Molecular recognition of an aspartyl protease by a helical minibinder

The target is an aspartyl protease from Verrucomicrobiota: MNTDKDSAAKPQPERGHSCPQQRASDPMTTRIRVQNWLDAELIAVGSRKEKPRAVEIDALVDTGAVKFYLKSSVIRQLGLRPIGEIKSRTMSDRAEMRKVFSPVSLEIQGRTGRFDVVEVPDSIPNIVGQIPLEDMDWVVDCRNQKLIPNPEHKHGELSDEF

The starting binder has 85 residues: NKNVDKGFKILKKLLKRILSSYSSELSEDSIKDSKKYMKKLLKKFRKKHAGKLKGDENDEEFEEIILDVGDMVLEFYSEIMRRRR

Co-folded model of the target and the binder:
Amino acid sequence: MNTDKDSAAKPQPERGHSCPQQRASDPMTTRIRVQNWLDAELIAVGSRKEKPRAVEIDALVDTGAVKFYLKSSVIRQLGLRPIGEIKSRTMSDRAEMRKVFSPVSLEIQGRTGRFDVVEVPDSIPNIVGQIPLEDMDWVVDCRNQKLIPNPEHKHGELSDEF
Amino acid sequence: NKNVDKGFKILKKLLKRILSSYSSELSEDSIKDSKKYMKKLLKKFRKKHAGKLKGDENDEEFEEIILDVGDMVLEFYSEIMRRRR
Repeated sequence: MNTDKDSAAKPQPERGHSCPQQRASDPMTTRIRVQNWLDAELIAVGSRKEKPRAVEIDALVDTGAVKFYLKSSVIRQLGLRPIGEIKSRTMSDRAEMRKVFSPVSLEIQGRTGRFDVVEVPDSIPNIVGQIPLEDMDWVVDCRNQKLIPNPEHKHGELSDEF
Repeated sequence: NKNVDKGFKILKKLLKRILSSYSSELSEDSIKDSKKYMKKLLKKFRKKHAGKLKGDENDEEFEEIILDVGDMVLEFYSEIMRRRR
């Protein structure tokens, strides 16, 4: 039984999870701007005259979550429409169906992307998961509790395909 | 009906914008199928609103029509996203 280097299954958390510091004492949040994508499209073709419905709010940065999640109240404020459902286990370790809503334009620190929204109850924070972070090429700096540009991508290799 | 004609033009513009925005991420067959789906949605729009008569146009009717435009745009968007994979 010996020094299997794999047995150095060190207590290190799994890769892609939230920072241990973040979990223990200081959850990382970031300011986000969220805009109804359909409103903006209707403006672009001259149909809508009012500004796109939009909010500027805080969201938890959680690399252990996959998608983009918004509270029910925020979804209503933005006027998003249901487009489907997905199974989710993150909340209670039970498989639950969660509603998916029409896409938003999401801006974090000047980078933007378009994402469908998974609804969570108002008791759960808004969450930016790994898909939006990767799409915008953000990296979590655990020590400084910041989203920083991916230092490995000097040539603007952002995957912000429209 | 003027509201229906306006709504049809808006829907067509939006569907074309969406397809154009994602065409580089789609195969030729997917683009062809998406154009067929676009035509199907435009026909569905005309059929759904065929009973709206000239002279009954009002703002509430137009709002109803624009809601349907939005729903069909989202339906098309979802179909395009499925085809990207």

The site on the target combines a helical stretch bearing Trp37, Leu38, Glu41, Leu42 and Val45 with loop residues Ser47, Arg81, Ser102 and Pro103 and strand residues Ile83 and Arg114. The binder meets it with helices 1 and 3. All structures and effects here are computed by structure prediction, not measured. Each step alters the incumbent, the best design so far, and is judged against it.

The first step, L14N/E25D, brings a large predicted loss. Binder Leu14 packs against target Glu41 and Val45, while binder Glu25 has no stable partner. The variant cannot be placed reliably, perhaps because a polar amide replaces a hydrophobic contact.

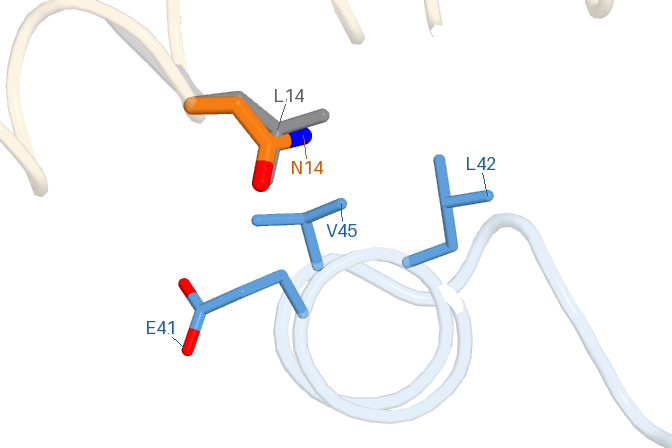
L14N overlaid on the earlier pose near target Glu41, Leu42 and Val45, with the old side chain gray, the new orange and the target blue. These views use one predicted model apiece and draw its polar contacts as dashes; only those that persist from model to model count as bonds in the text.

R17E/E25Q is predicted to be harmless. Binder Arg17 forms a salt bridge with target Glu41; glutamate faces that like charge but pairs with target Arg114, which may compensate. Arg114 also switches its hydrogen bond from binder Tyr22 to Ser21. With no gain, neither change is kept.

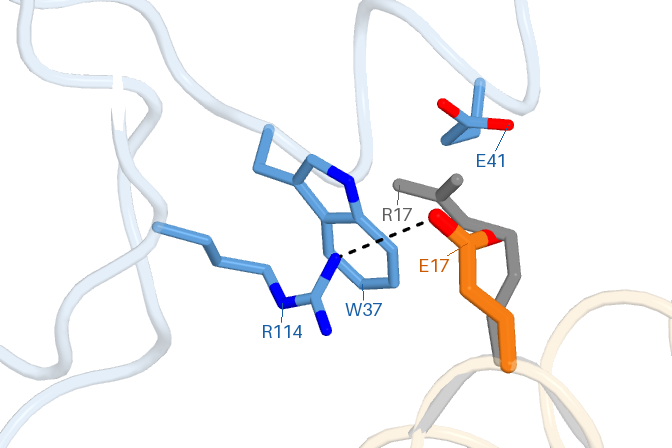
R17E with target Trp37, Glu41 and Arg114.

L14F/E25R is predicted to impair binding severely. No dependable pose remains. Phenylalanine preserves the leucine's hydrophobic character, so its bulk may be the difficulty, although the accompanying charge reversal could contribute.

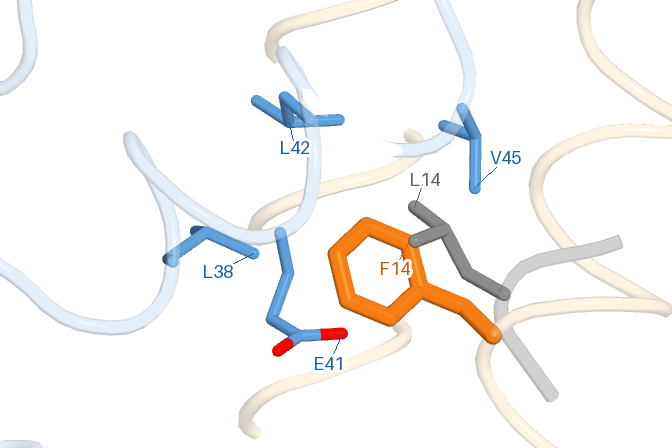
L14F with target Leu38, Glu41, Leu42 and Val45.

L14I is predicted to be harmful. Isoleucine still packs on target Val45 but loses Glu41. The two side chains are isomers, which suggests that shape matters: branching nearer the backbone shortens the reach.

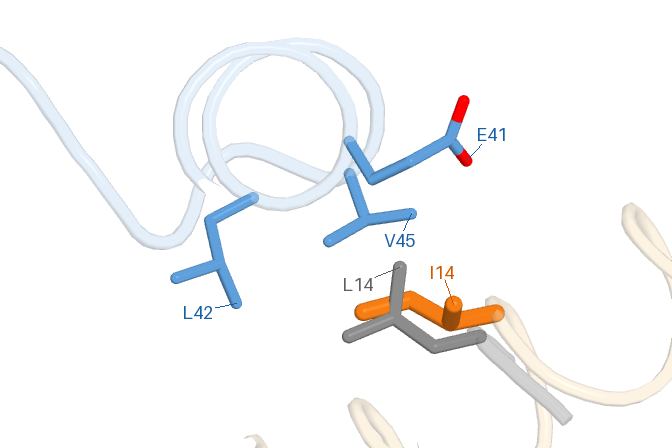
L14I with target Glu41, Leu42 and Val45.

I66Q/L67V leaves predicted binding essentially unchanged and is not adopted. Binder Ile66 only grazes target Ser47, whereas glutamine hydrogen-bonds to it. Binder position 67 bonds to target Arg81 through its backbone, which valine does too. Binder Val73 loses its packing on target Trp37, possibly offsetting the new bond.

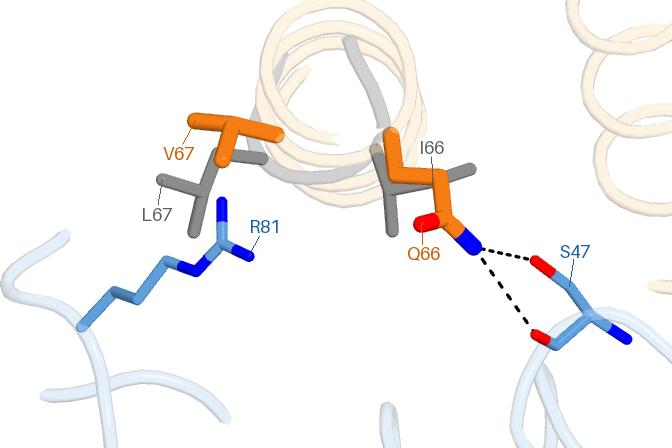
I66Q/L67V with target Ser47 and Arg81.

L14H produces a large predicted loss. The model finds no convincing pose, and here a single change is responsible. A flat, polar imidazole is presumably a poor substitute for leucine against target Val45 and the hydrocarbon stem of Glu41.

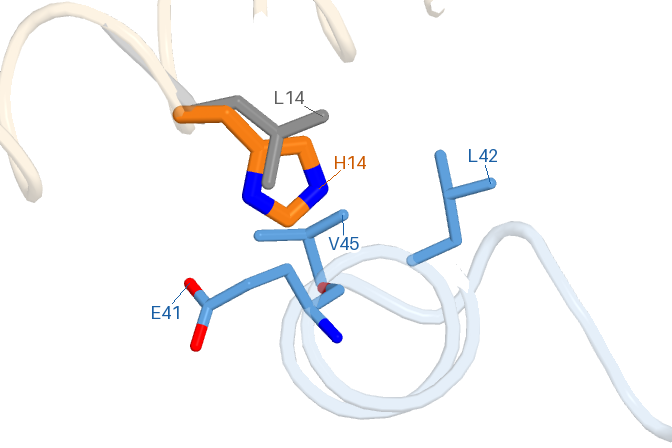
L14H overlaid on the earlier pose near target Glu41, Leu42 and Val45.

L14Y/S21I is predicted to be very harmful. The binder's placement is again uncertain. Its Ser21 only brushes target Phe162, so the likelier cause is the large ring replacing the well-packed Leu14, though the changes are not separated.

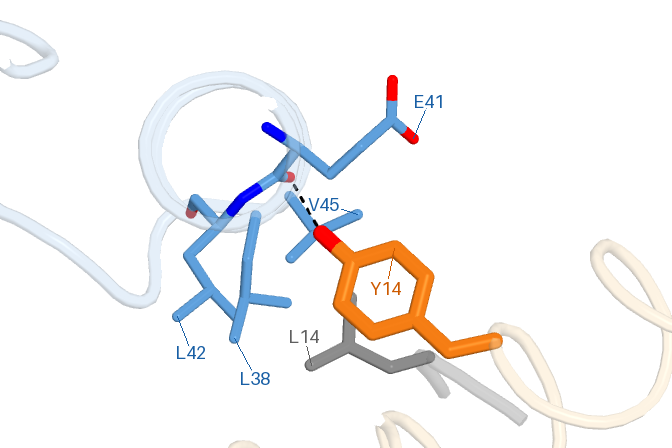
L14Y with target Leu38, Glu41, Leu42 and Val45.

With I18P/L74M, the predicted loss is large. Methionine keeps the contacts of binder Leu74 with target Leu38, Arg81 and Ser102 and adds Trp37. Proline, however, gives up the packing of binder Ile18 on Trp37. Lacking a backbone NH, it may also distort helix 1.

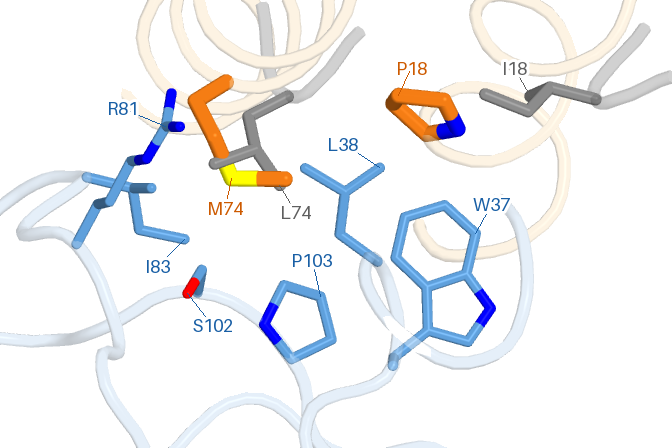
I18P/L74M with target Trp37, Leu38, Arg81, Ile83, Ser102 and Pro103.

K13S/E25Y is predicted to impair binding. Binder Lys13 rests against target Val45, which the short serine scarcely reaches, and tyrosine finds no lasting contact at position 25. The loss may reflect the value of lysine's methylene chain as a packing surface.

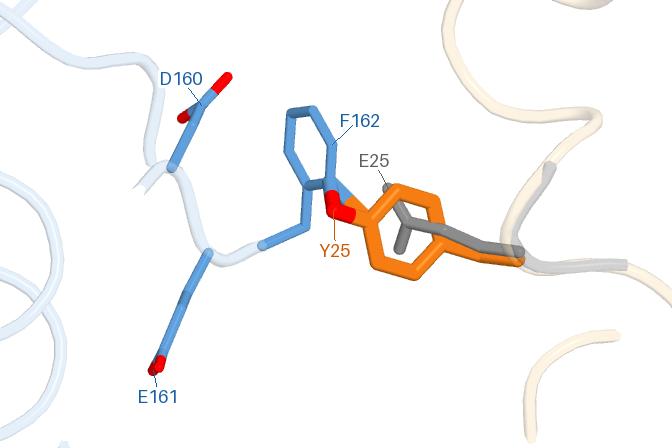
E25Y with target Asp160, Glu161 and Phe162.

G70K/L74I gives a predicted loss. Binder Gly70 lightly touches target Leu38 and Arg81; lysine packs on Leu38 and Leu42 but brings positive charge near target Arg48. The pose shifts, and binder Ile74 retains only Arg81. Crowding or repulsion from the lysine may be displacing helix 3.

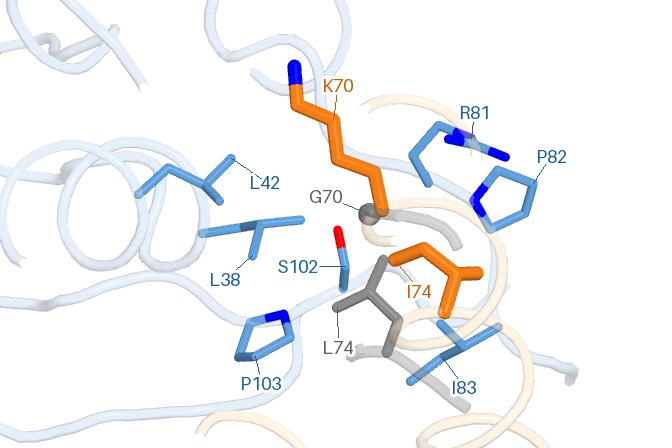
G70K/L74I with target Leu38, Leu42, Arg81, Ile83 and Ser102.

I66M/L74I is predicted to improve binding greatly and becomes the incumbent. Binder Ile74 packs on target Leu38, Arg81 and Ser102 as leucine did, while binder Met66 skims Leu42 as well as Ser47. Such similar contacts do not explain the gain, and neither change can claim it alone. The result does strengthen the suspicion against lysine in the previous step.

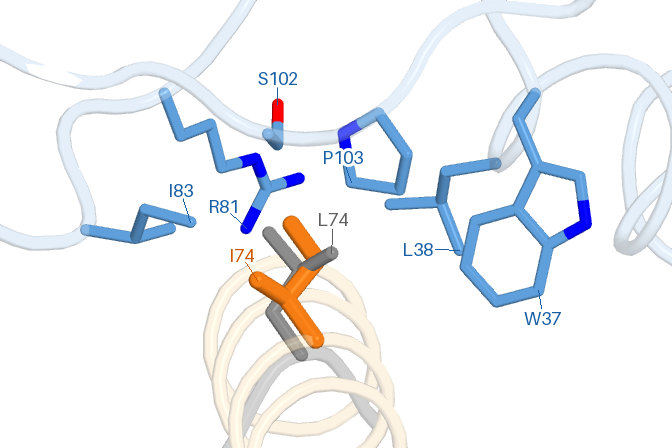
L74I with target Trp37, Leu38, Arg81, Ile83, Ser102 and Pro103.

L14F/R17K is predicted to be strongly harmful. Lysine preserves the salt bridge to target Glu41, but phenylalanine loses Val45. The binder moves, and its Ile10, Lys13 and Ile18 all lose their packing, consistent with an oversized ring prying helix 1 away.

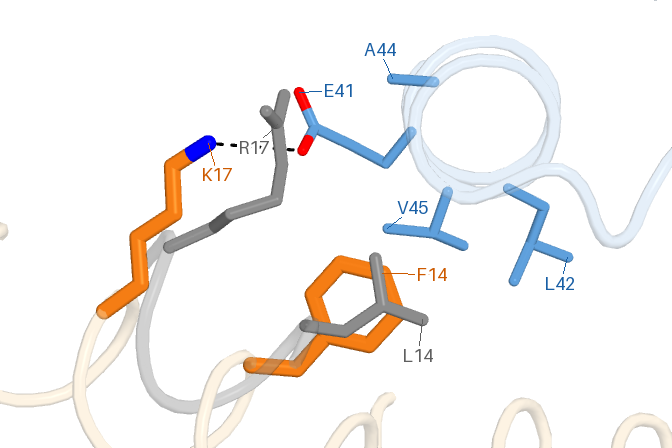
L14F/R17K with target Glu41, Leu42, Ala44 and Val45.

I74T causes a large predicted loss. Where binder Ile74 packs on target Leu38, Arg81 and Ser102, threonine only brushes Arg81 and Ile83 in a shifted pose. Both residues are beta-branched, so the missing hydrophobic volume and added hydroxyl are the likely causes.

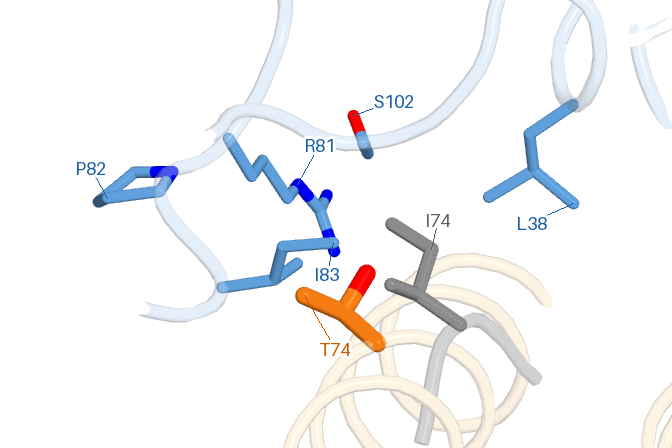
I74T with target Leu38, Arg81, Pro82, Ile83 and Ser102.

D71K/I74S is predicted to impair binding sharply. No reliable complex emerges. Lysine replaces the salt bridge between binder Asp71 and target Arg81 with a like charge, and serine removes the hydrophobic bulk at binder position 74. Either could suffice.

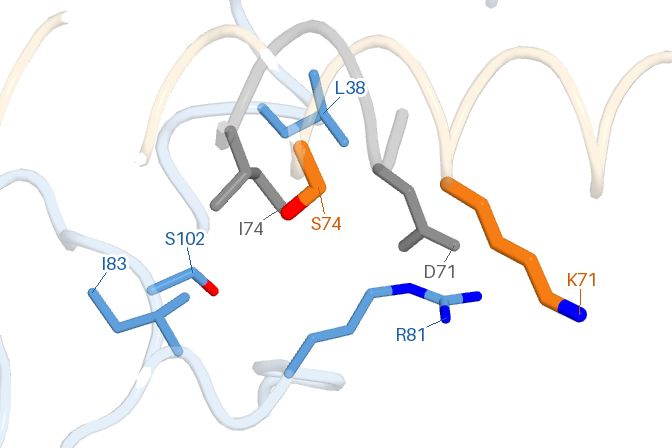
D71K/I74S with target Leu38, Arg81, Ile83 and Ser102.

I18T is predicted to be helpful and joins the incumbent. Threonine makes only light contact with target Trp37, where isoleucine packed, while binder Tyr22 gains packing on target Arg114. A smaller side chain may let helix 1 settle differently, provided it leaves the backbone intact, as proline may not have.

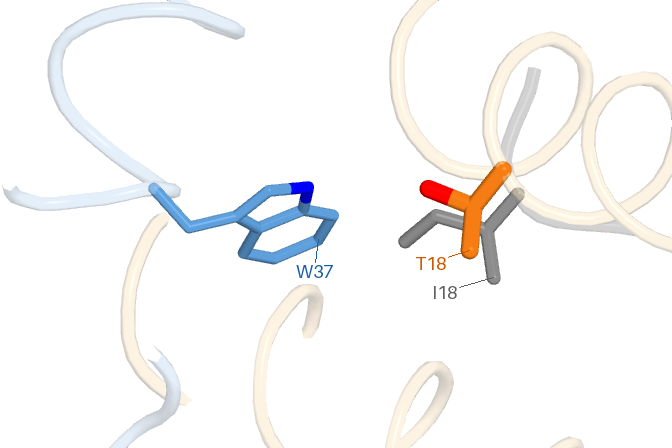
I18T with target Trp37.

G70E/M81F yields a large predicted loss. The pose becomes indeterminate. Glutamate adds bulk and charge where binder Gly70 lies close to target Leu38 and Arg81, and phenylalanine replaces binder Met81, which has no consistent contact. This step cannot apportion the blame.

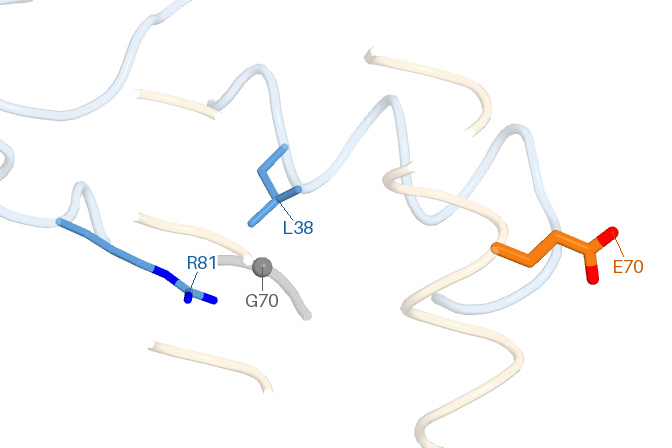
G70E overlaid on the earlier pose near target Leu38 and Arg81.

M81F alone is predicted to be very harmful. The ring packs along target Ile83 to Ile86 and against Val100, but the binder shifts: its Ile10 leaves target Ser47, its Leu14 leaves Val45 and its Arg17 stops packing on Glu41. The new patch apparently costs more than it returns, and may account for the preceding loss too.

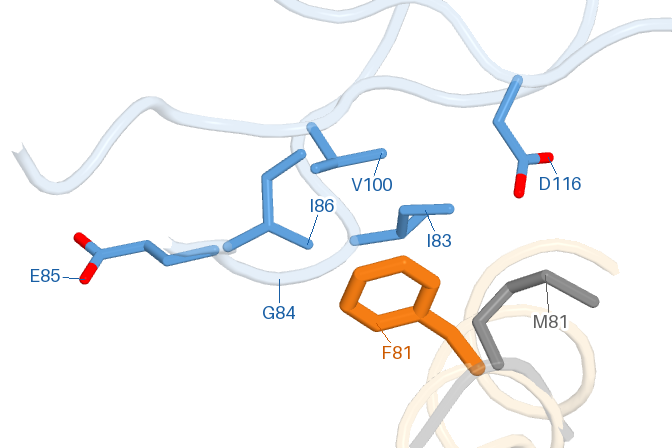
M81F with target Ile83, Gly84, Glu85, Ile86, Val100 and Asp116.

Y77L is predicted to impair binding greatly. Binder Tyr77 packs on target Trp37 and Pro103; leucine keeps Pro103 but trades Trp37 for Ile83. The pose moves, costing binder Leu67 its backbone bond to target Arg81 and binder Val73 its contact with Trp37. The aromatic ring probably helps hold helix 3 in register.

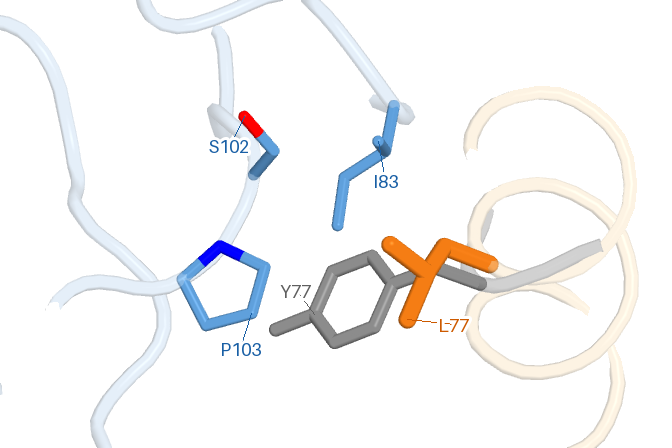
Y77L with target Ile83, Ser102 and Pro103.

The best design is I18T/I66M/L74I, a large predicted gain over the start with a confidently modelled interface: NKNVDKGFKILKKLLKRTLSSYSSELSEDSIKDSKKYMKKLLKKFRKKHAGKLKGDENDEEFEEIMLDVGDMVIEFYSEIMRRRR

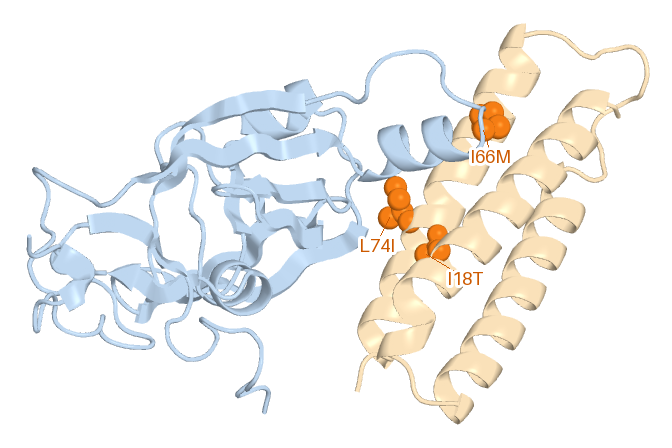
The final complex, with the target pale blue, the binder pale orange and the changed side chains as orange spheres.

On binder helix 1, the predictions favor leucine at 14 against target Glu41 and Val45, flanked by Ile10 on target Ser47 and a long side chain at 13 on Val45. Threonine is preferred to isoleucine at 18, beside target Trp37. Binder Arg17 pairs with Glu41, although that bridge appears replaceable, and binder Tyr22 meets target Arg114.

On helix 3, they favor a substantial aliphatic residue at 74 against target Leu38, Arg81 and Ser102, best represented by isoleucine together with Met66. Binder Val73 covers target Trp37 and Leu38, and tyrosine at 77 spans Trp37 and Pro103. Target Arg81 is held by binder Asp71 and the backbone at 67, while glycine remains the safest choice at 70.

The predictions disfavor rings or polar groups at binder position 14, small polar residues at 74, leucine at 77 and phenylalanine at 81. Proline at 18 and lysine at 70 or 71 are also suspect, though seen only in combination. Added contacts appear to be of little use when they pull the two helices out of position.